Student: What surface does this binder cover on its target, the AsnC/Lrp ligand binding domain-containing transcription regulator from Streptomyces albiflavescens?

Target: MRQLEEAGVIRGYRELIDPATVGRSLRVFAGVRLMRHTRANVVAFERGVTQLPEVVACHHITGNFAYLLQVEVADLPAYEDFHANQLASLPGVATVTSYVTMKTLSADPT

Starting binder: EPGPVDDLLAILTIDFENRRVELIIYSITRGRTLLDLRGTDEKAIFRAMRIIIEAYRRRAAAAAAAAQ

This is the structural model for those sequences.
Amino acid sequence: MRQLEEAGVIRGYRELIDPATVGRSLRVFAGVRLMRHTRANVVAFERGVTQLPEVVACHHITGNFAYLLQVEVADLPAYEDFHANQLASLPGVATVTSYVTMKTLSADPT
Amino acid sequence: EPGPVDDLLAILTIDFENRRVELIIYSITRGRTLLDLRGTDEKAIFRAMRIIIEAYRRRAAAAAAAAQ
Repeated sequence: MRQLEEAGVIRGYRELIDPATVGRSLRVFAGVRLMRHTRANVVAFERGVTQLPEVVACHHITGNFAYLLQVEVADLPAYEDFHANQLASLPGVATVTSYVTMKTLSADPT
Repeated sequence: EPGPVDDLLAILTIDFENRRVELIIYSITRGRTLLDLRGTDEKAIFRAMRIIIEAYRRRAAAAAAAAQ
């Protein structure tokens, strides 16, 4: 942890890992709408979602969704499994809209 | 299907309140929806999405090879 922090970036530790390196070749963005935006529902959801290892980032956003999740899994069957077993079990979720990109352009590693 | 392949986005909505599912295939290239599948069977919709994405990836790979 501290060696990564010494590179001058004080946040985003879990974003230093290339998804392909850990067998997570598929990136999905998931918009989550909660049934109710009470403080209790928000706290319960945020606690649940931050414990999911497939979720590499969770952004509280404006618009039709409360959250935008960046999810990384090995393939589409793995995403279906994750969605059915993990996302569906999060408290207070009304809808999940998954954006599956057909093509992802990577930054050239030189 | 031969030729260039659109940049596509698969949008899958699972509505737990109403027990409905929707799969949209949106063309970024054309700026419009190409397919809108609606139903109540989550597994069937996931299967349809997987088939469409895999077919798209095969067409995109073939188009890239032909362009070389």

Tutor: It covers an exposed strand and the helical surface beside it. The binder's first strand pairs with target Ala94 to Val100 through backbone hydrogen bonds, while its helix lies against target Leu76, Tyr79, Glu80, His83 and Met102. All structures and binding outcomes here are computed, not measured.

Student: Is a binder mutant with F16I, E17D and K43R favourable or unfavourable for binding?

Tutor: Unfavourable, as predicted. In the binder's loop, Ile16 keeps target Ala88, Val93 and Ala94 but loses Val96, while Asp17 keeps Met35 and loses its side contact with Ala94. Helix residue Arg43 gives up a faint touch on target Glu80. The shorter loop side chains may cover less surface, outweighing binder Thr13's added contact with target Thr97.

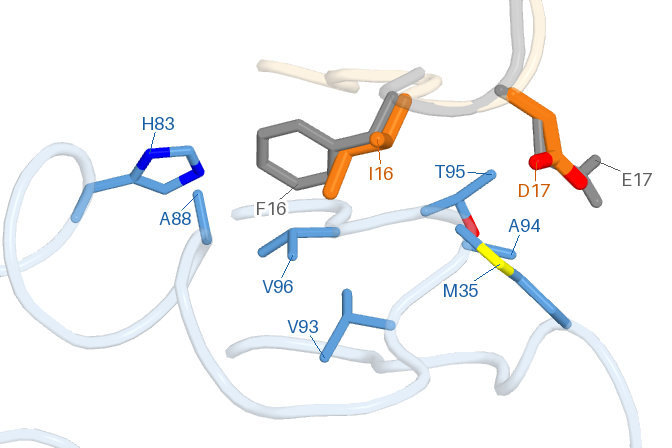
F16I and E17D near target Met35, Ala88 and Val93 to Val96, with old side chains gray, new ones orange and target residues blue. Dashes in these pictures mark polar contacts in a single prediction; the text follows the consensus of the predictions, so the two can differ.

Student: Imagine the baseline, still the starting design, with only D41L. How does affinity compare?

Tutor: Predicted affinity is far lower, and the mutant has no reliable placement. Asp41, in the binder's helix, has no stable contact with the target, so the contacts don't explain this.

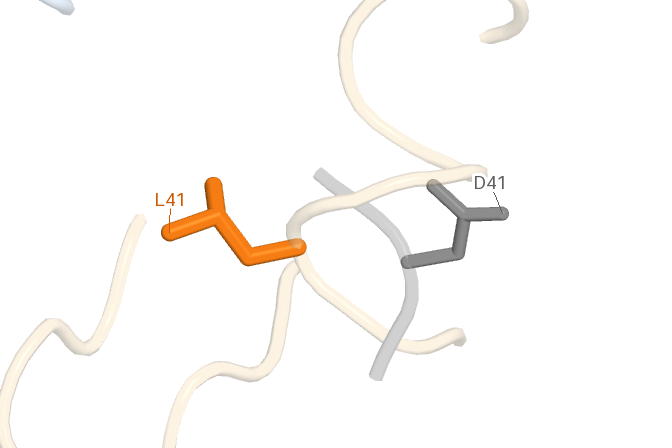
D41L overlaid on the earlier pose, with no target residue close enough to draw.

Student: True or false: with L9F, L12Q and E17W, the binder no longer binds as well.

Tutor: True, it is predicted to bind far less well, with no dependable pose. On the binder's strand, Leu9 lies against target Tyr99 and Thr101, and Leu12 bonds to Ser98's backbone. Bulky rings at positions 9 and 17 may fit poorly, or polar Gln12 may unsettle the strand.

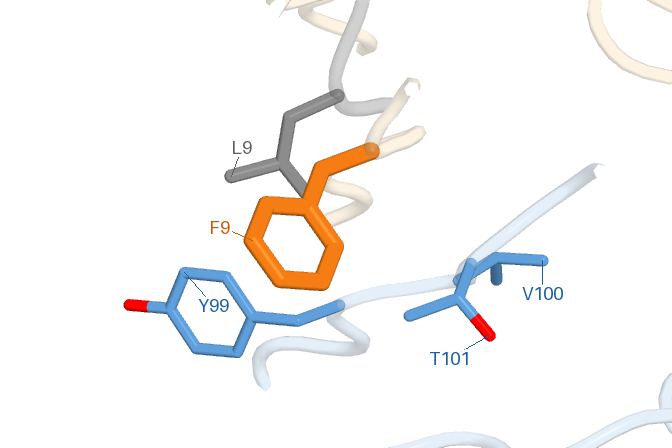
L9F beside target Tyr99, Val100 and Thr101.

Student: Are L8K, I11W, I14N and F46H together favourable or unfavourable?

Tutor: Strongly unfavourable in the model, which finds no convincing complex. Binder Leu8, Ile11 and Ile14 meet target Met102, Tyr99 and His83 respectively, and Phe46 rests against Tyr79, Glu80 and His83. Making most of these positions polar plausibly weakens hydrophobic packing, though no single mutation can be blamed.

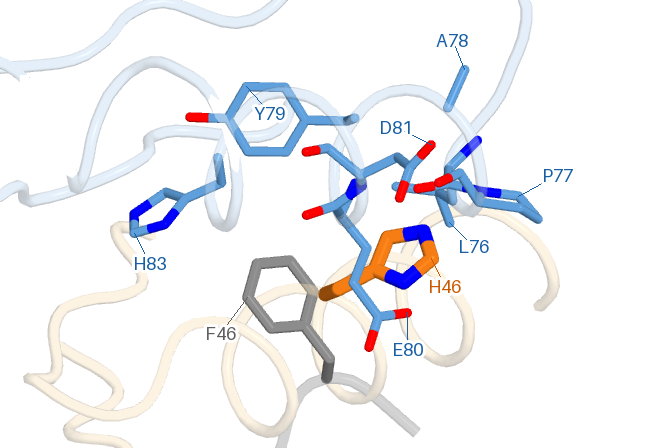
F46H overlaid on the earlier pose, near target Leu76 to Asp81 and His83.

Student: Picture the baseline with F16L, F46D and M49G. What happens to affinity?

Tutor: It is expected to fall sharply, and the binder's position becomes uncertain. Its loop and helix each lose an aromatic ring. Asp46 would bring negative charge near target Glu80, while Gly49 removes a side chain that brushes target Leu76 and Val100 and may loosen the binder's helix.

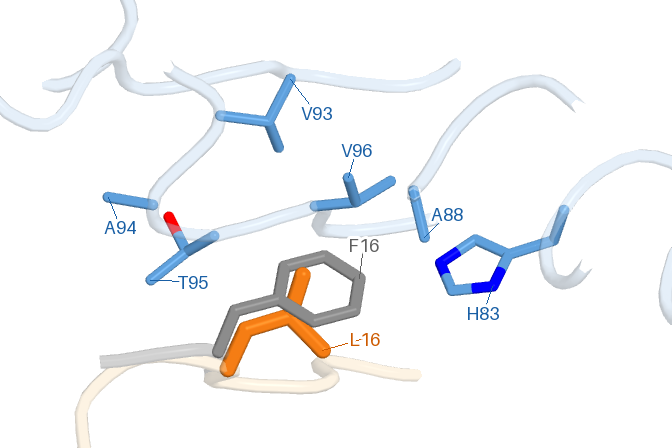
F16L near target His83, Ala88 and Val93 to Val96.

Student: True or false: A55V leaves the binder binding less well.

Tutor: False; predicted binding improves, and this mutant becomes the baseline. Neither alanine nor valine at this binder helix position steadily touches the target. Valine might pack better within the binder, but the contacts offer no explanation.

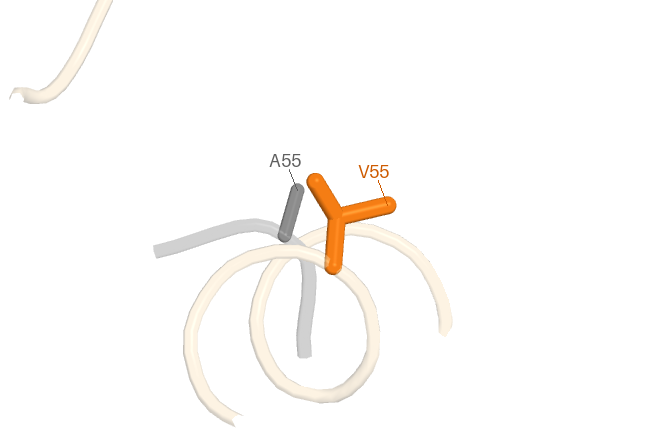
A55V, with no target residue near enough to show.

Student: Would I14A, F46R, R47E and I53L be favourable or unfavourable?

Tutor: Highly unfavourable by prediction, with no trustworthy pose. Binder Arg47 has no steady partner, but Ile14 meets target His83, and Ile53 meets Leu76 and Met102. Swapping the binder's Phe46 ring for a flexible, charged arginine may disrupt packing, although the effects cannot be separated.

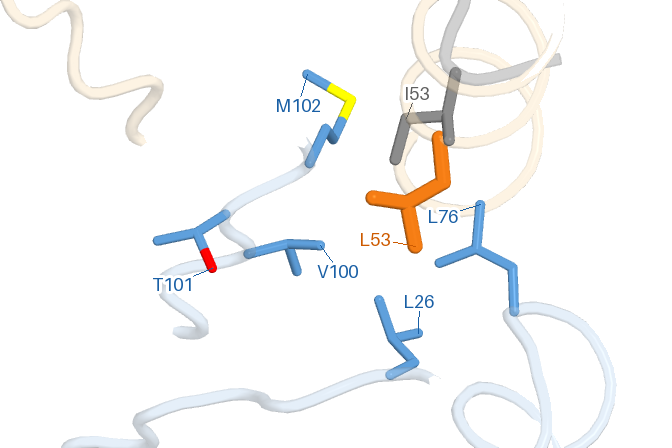
I53L overlaid on the earlier pose, near target Leu26, Leu76 and Val100 to Met102.

Student: Suppose the baseline gains I14A, F16Y, M49W and A67S. How does affinity compare?

Tutor: Predicted affinity is higher, so all of these carry forward. Where binder Met49 only grazes target Leu76 and Val100, Trp49 settles against both and reaches Leu105. Binder Ala14 loses target His83 but keeps its backbone bond to Val96, Tyr16 preserves the loop's contacts, and Ser67 has no steady partner. Binder Phe46 also gains target Leu76 as Arg50 loses it. Tryptophan's broad ring plausibly fills the interface better, but the gain belongs to the set.

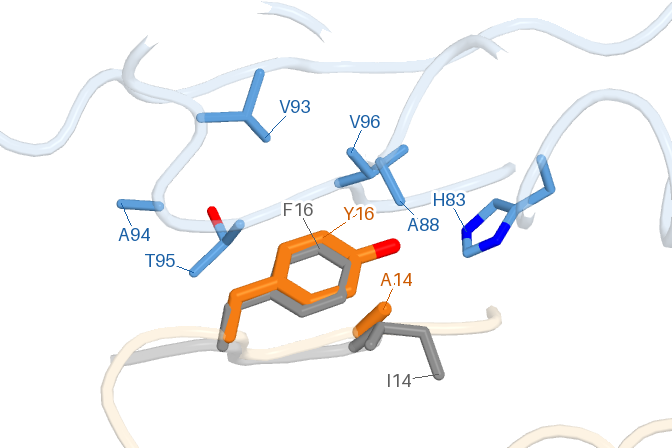
F16Y and I14A near target His83, Ala88 and Val93 to Val96.

Student: True or false: with R19N, D41L and R59Q, binding falls below the baseline.

Tutor: False; it is predicted to bind better, making this the baseline. Gln59, in the binder's helix, reaches target Met102, which Arg59 does not. Binder Asp7 gains target Lys103, Trp49 gains Tyr79, and Glu17 forms a backbone bond to Ala94 while losing Met35. Binder Leu9 and Glu42 lose contacts with target Val100 and His83 respectively. Neither Asn19 nor Leu41 steadily touches the target, so the binder may be settling differently. Notice that D41L, so costly alone, is tolerated in this background.

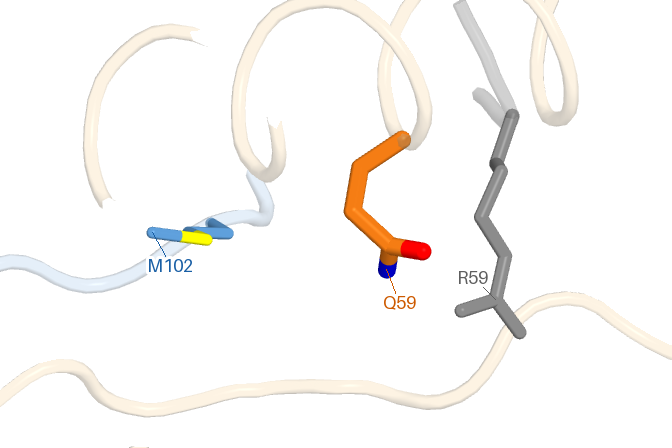
R59Q beside target Met102, with the old binder laid onto the new pose.

Student: Is the combination A10V, L12K, E17N and F46I favourable or unfavourable?

Tutor: Very unfavourable, the model says, and no clear pose emerges. Binder Ala10 and Leu12 bond to the backbone of target Val100 and Ser98, and added bulk or charge may disturb that pairing. Neutral Asn17 cannot keep the baseline's salt bridge to target Arg33. Binder Phe46 by now only skims target Glu80.

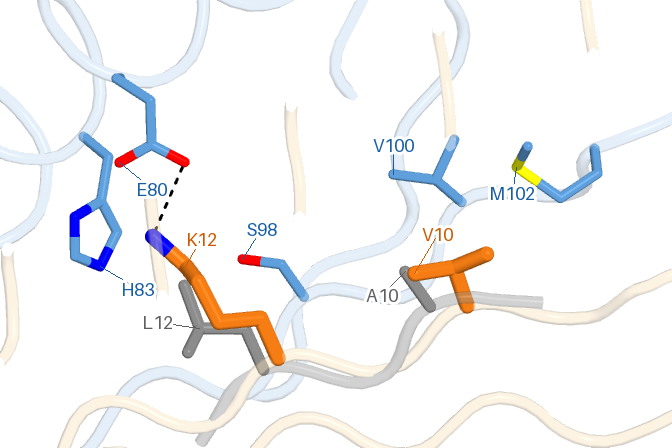
A10V and L12K near target Glu80, His83, Ser98, Val100 and Met102.

Student: Imagine I11T, A14Q, D15M and E17Y on the baseline. Where does affinity go?

Tutor: Far lower in the prediction, without a credible placement. Binder Thr11 offers target Tyr99 less hydrophobic surface, Gln14 may crowd the strand pairing at Val96, and Met15 changes Thr95's partner. Binder Tyr17 also lacks the charge that suits target Arg33. Any of these could contribute.

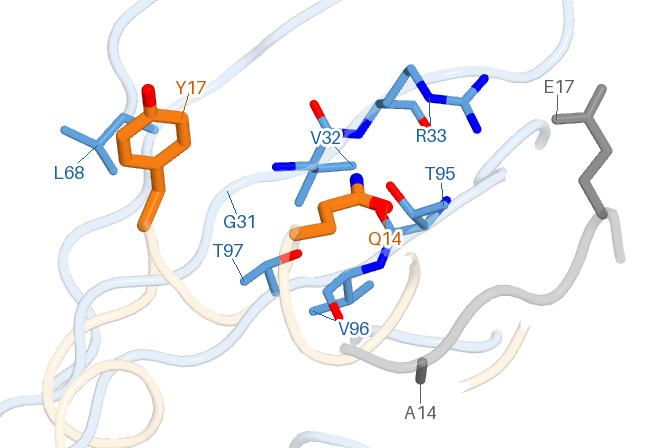
E17Y and A14Q overlaid on the earlier pose, near target Arg33 and Thr95 to Thr97.

Student: True or false: A10R, A14G, D15S and I52V weaken binding.

Tutor: True, predicted binding is much weaker, and the pose is unresolved. The binder's strand takes a long, charged arginine opposite target Val100 and a flexible glycine opposite Val96, which may destabilize the pairing. Binder Ser15 and Val52 also shorten side chains that meet target Thr95 and Leu76.

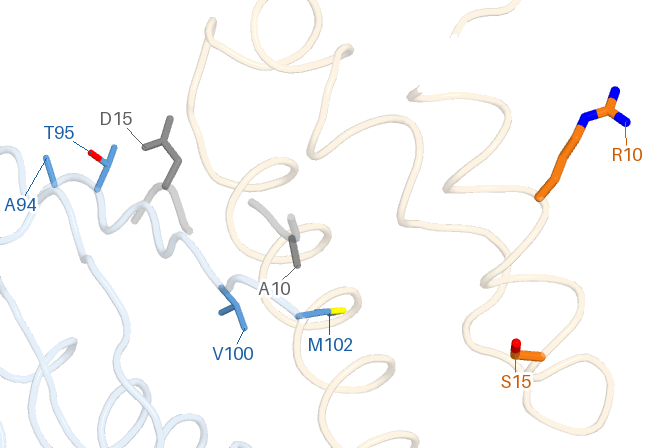
A10R and D15S overlaid on the earlier pose, near target Ala94, Thr95, Val100 and Met102.

Student: Are D7E, L9I, W49F and V55A favourable or unfavourable?

Tutor: Neither; the prediction looks neutral, and the baseline stays. Binder Glu7 still touches target Lys103, though without the salt bridge. Binder Ile9 keeps target Tyr99 and Thr101, Phe49 keeps Tyr79, Glu80 and His83, and Ala55 keeps the Met102 contact that Val55 now makes. Similar chemistry seems enough to preserve the packing.

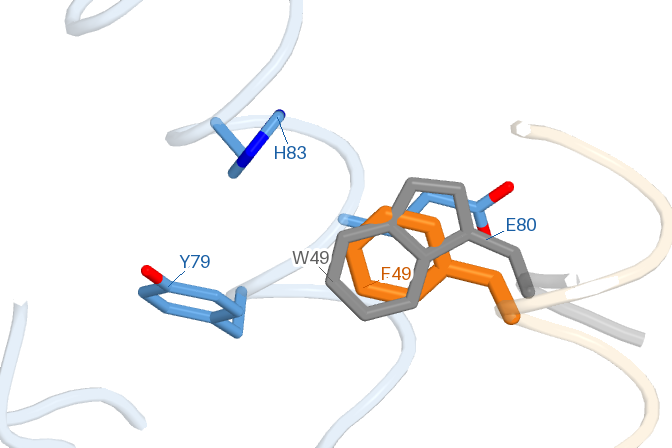
W49F against target Tyr79, Glu80 and His83.

Student: Take a version differing only by D7E, R38E and I53A. How does its affinity compare?

Tutor: Lower, as modelled. Binder Ile53 rests on target Leu76 and Pro77, whereas Ala53 scarcely reaches Leu76. Binder Glu7 merely brushes target Lys103, and position 38 has no steady partner either way. Since D7E also appears in the neutral mutant, lost hydrophobic bulk at 53 is a likelier cause, though R38E could contribute.

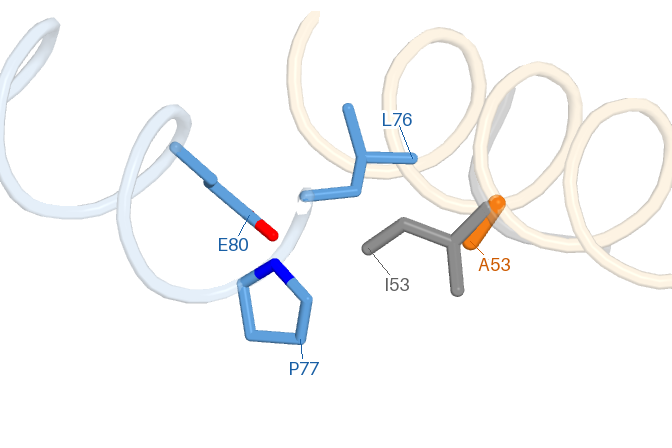
I53A near target Leu76, Pro77 and Glu80.

Student: True or false: with I11K, L12Y and A14I, the binder no longer matches the baseline.

Tutor: True, it is predicted to bind far less well. The backbone bonds at binder positions 12 and 14 survive, Lys11 adds target Thr97 to Tyr99, and Ile14 regains His83. Yet binder Leu9 loses target Thr101, Trp49 loses His83, and Ile53 loses Leu76. The larger strand side chains may push the helix out of place.

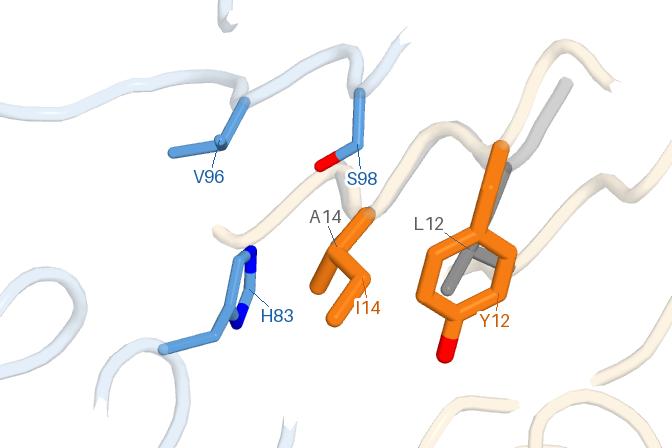
A14I and L12Y near target His83, Val96 and Ser98.

Student: Is a mutant with A10L, A14S and Y56H favourable or unfavourable?

Tutor: Unfavourable in the prediction. Binder Leu10 and Ser14 keep their backbone bonds, and Leu10 gains target Met102. However, binder Leu8 loses both its packing and its backbone bond with Met102, and Asp7 loses target Lys103. In the binder's helix, the smaller His56 keeps target Leu76 and Met102 but misses Leu26. Leu10 may be prying up the strand's start.

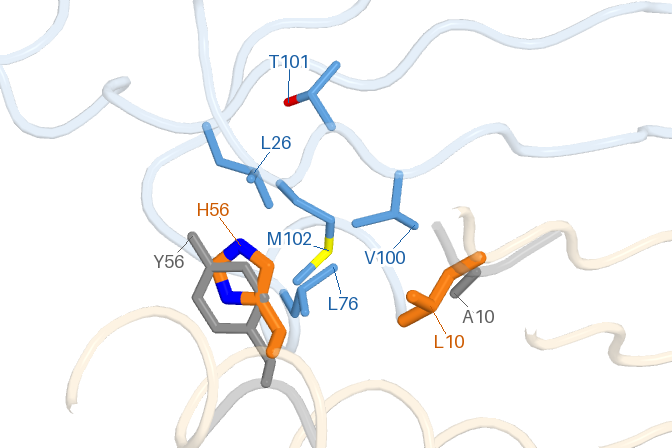
Y56H and A10L near target Leu26, Leu76 and Val100 to Met102.

Student: Which design comes out best overall?

Tutor: The one carrying I14A, F16Y, R19N, D41L, M49W, A55V, R59Q and A67S. It is predicted to bind far better than the start, with a confidently modelled interface.

Final binder: EPGPVDDLLAILTADYENNRVELIIYSITRGRTLLDLRGTLEKAIFRAWRIIIEVYRRQAAAAAAASQ

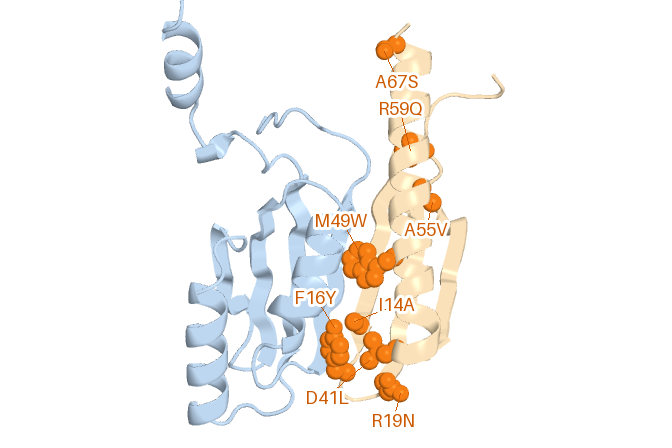
The final complex, with the target pale blue, the binder pale orange and side chains that differ from the start as orange spheres.

Student: So what does this target want from a binder?

Tutor: The predictions favor a strand and loop whose positions 8, 10, 12, 14 and 16 bond to the backbone of target Met102, Val100, Ser98, Val96 and Ala94. The best design has alanines at 10 and 14, leucine at 12, and aliphatic side chains at 9 and 11 against target Tyr99. An aromatic at binder 16 covers target Ala88, Val93 and Val96, while acidic residues at 7 and 17 meet target Lys103 and Arg33.

On the binder's helix, they favor an aromatic at 49 against target Tyr79, Glu80 and His83, isoleucines at 52 and 53 over Leu76, and tyrosine at 56 spanning Leu26, Leu76 and Met102.

They argue against crowding or charging binder positions 9 to 12, shrinking 53, or replacing Phe46. Those warnings come from combined mutations, so they say more about each region than about any single residue.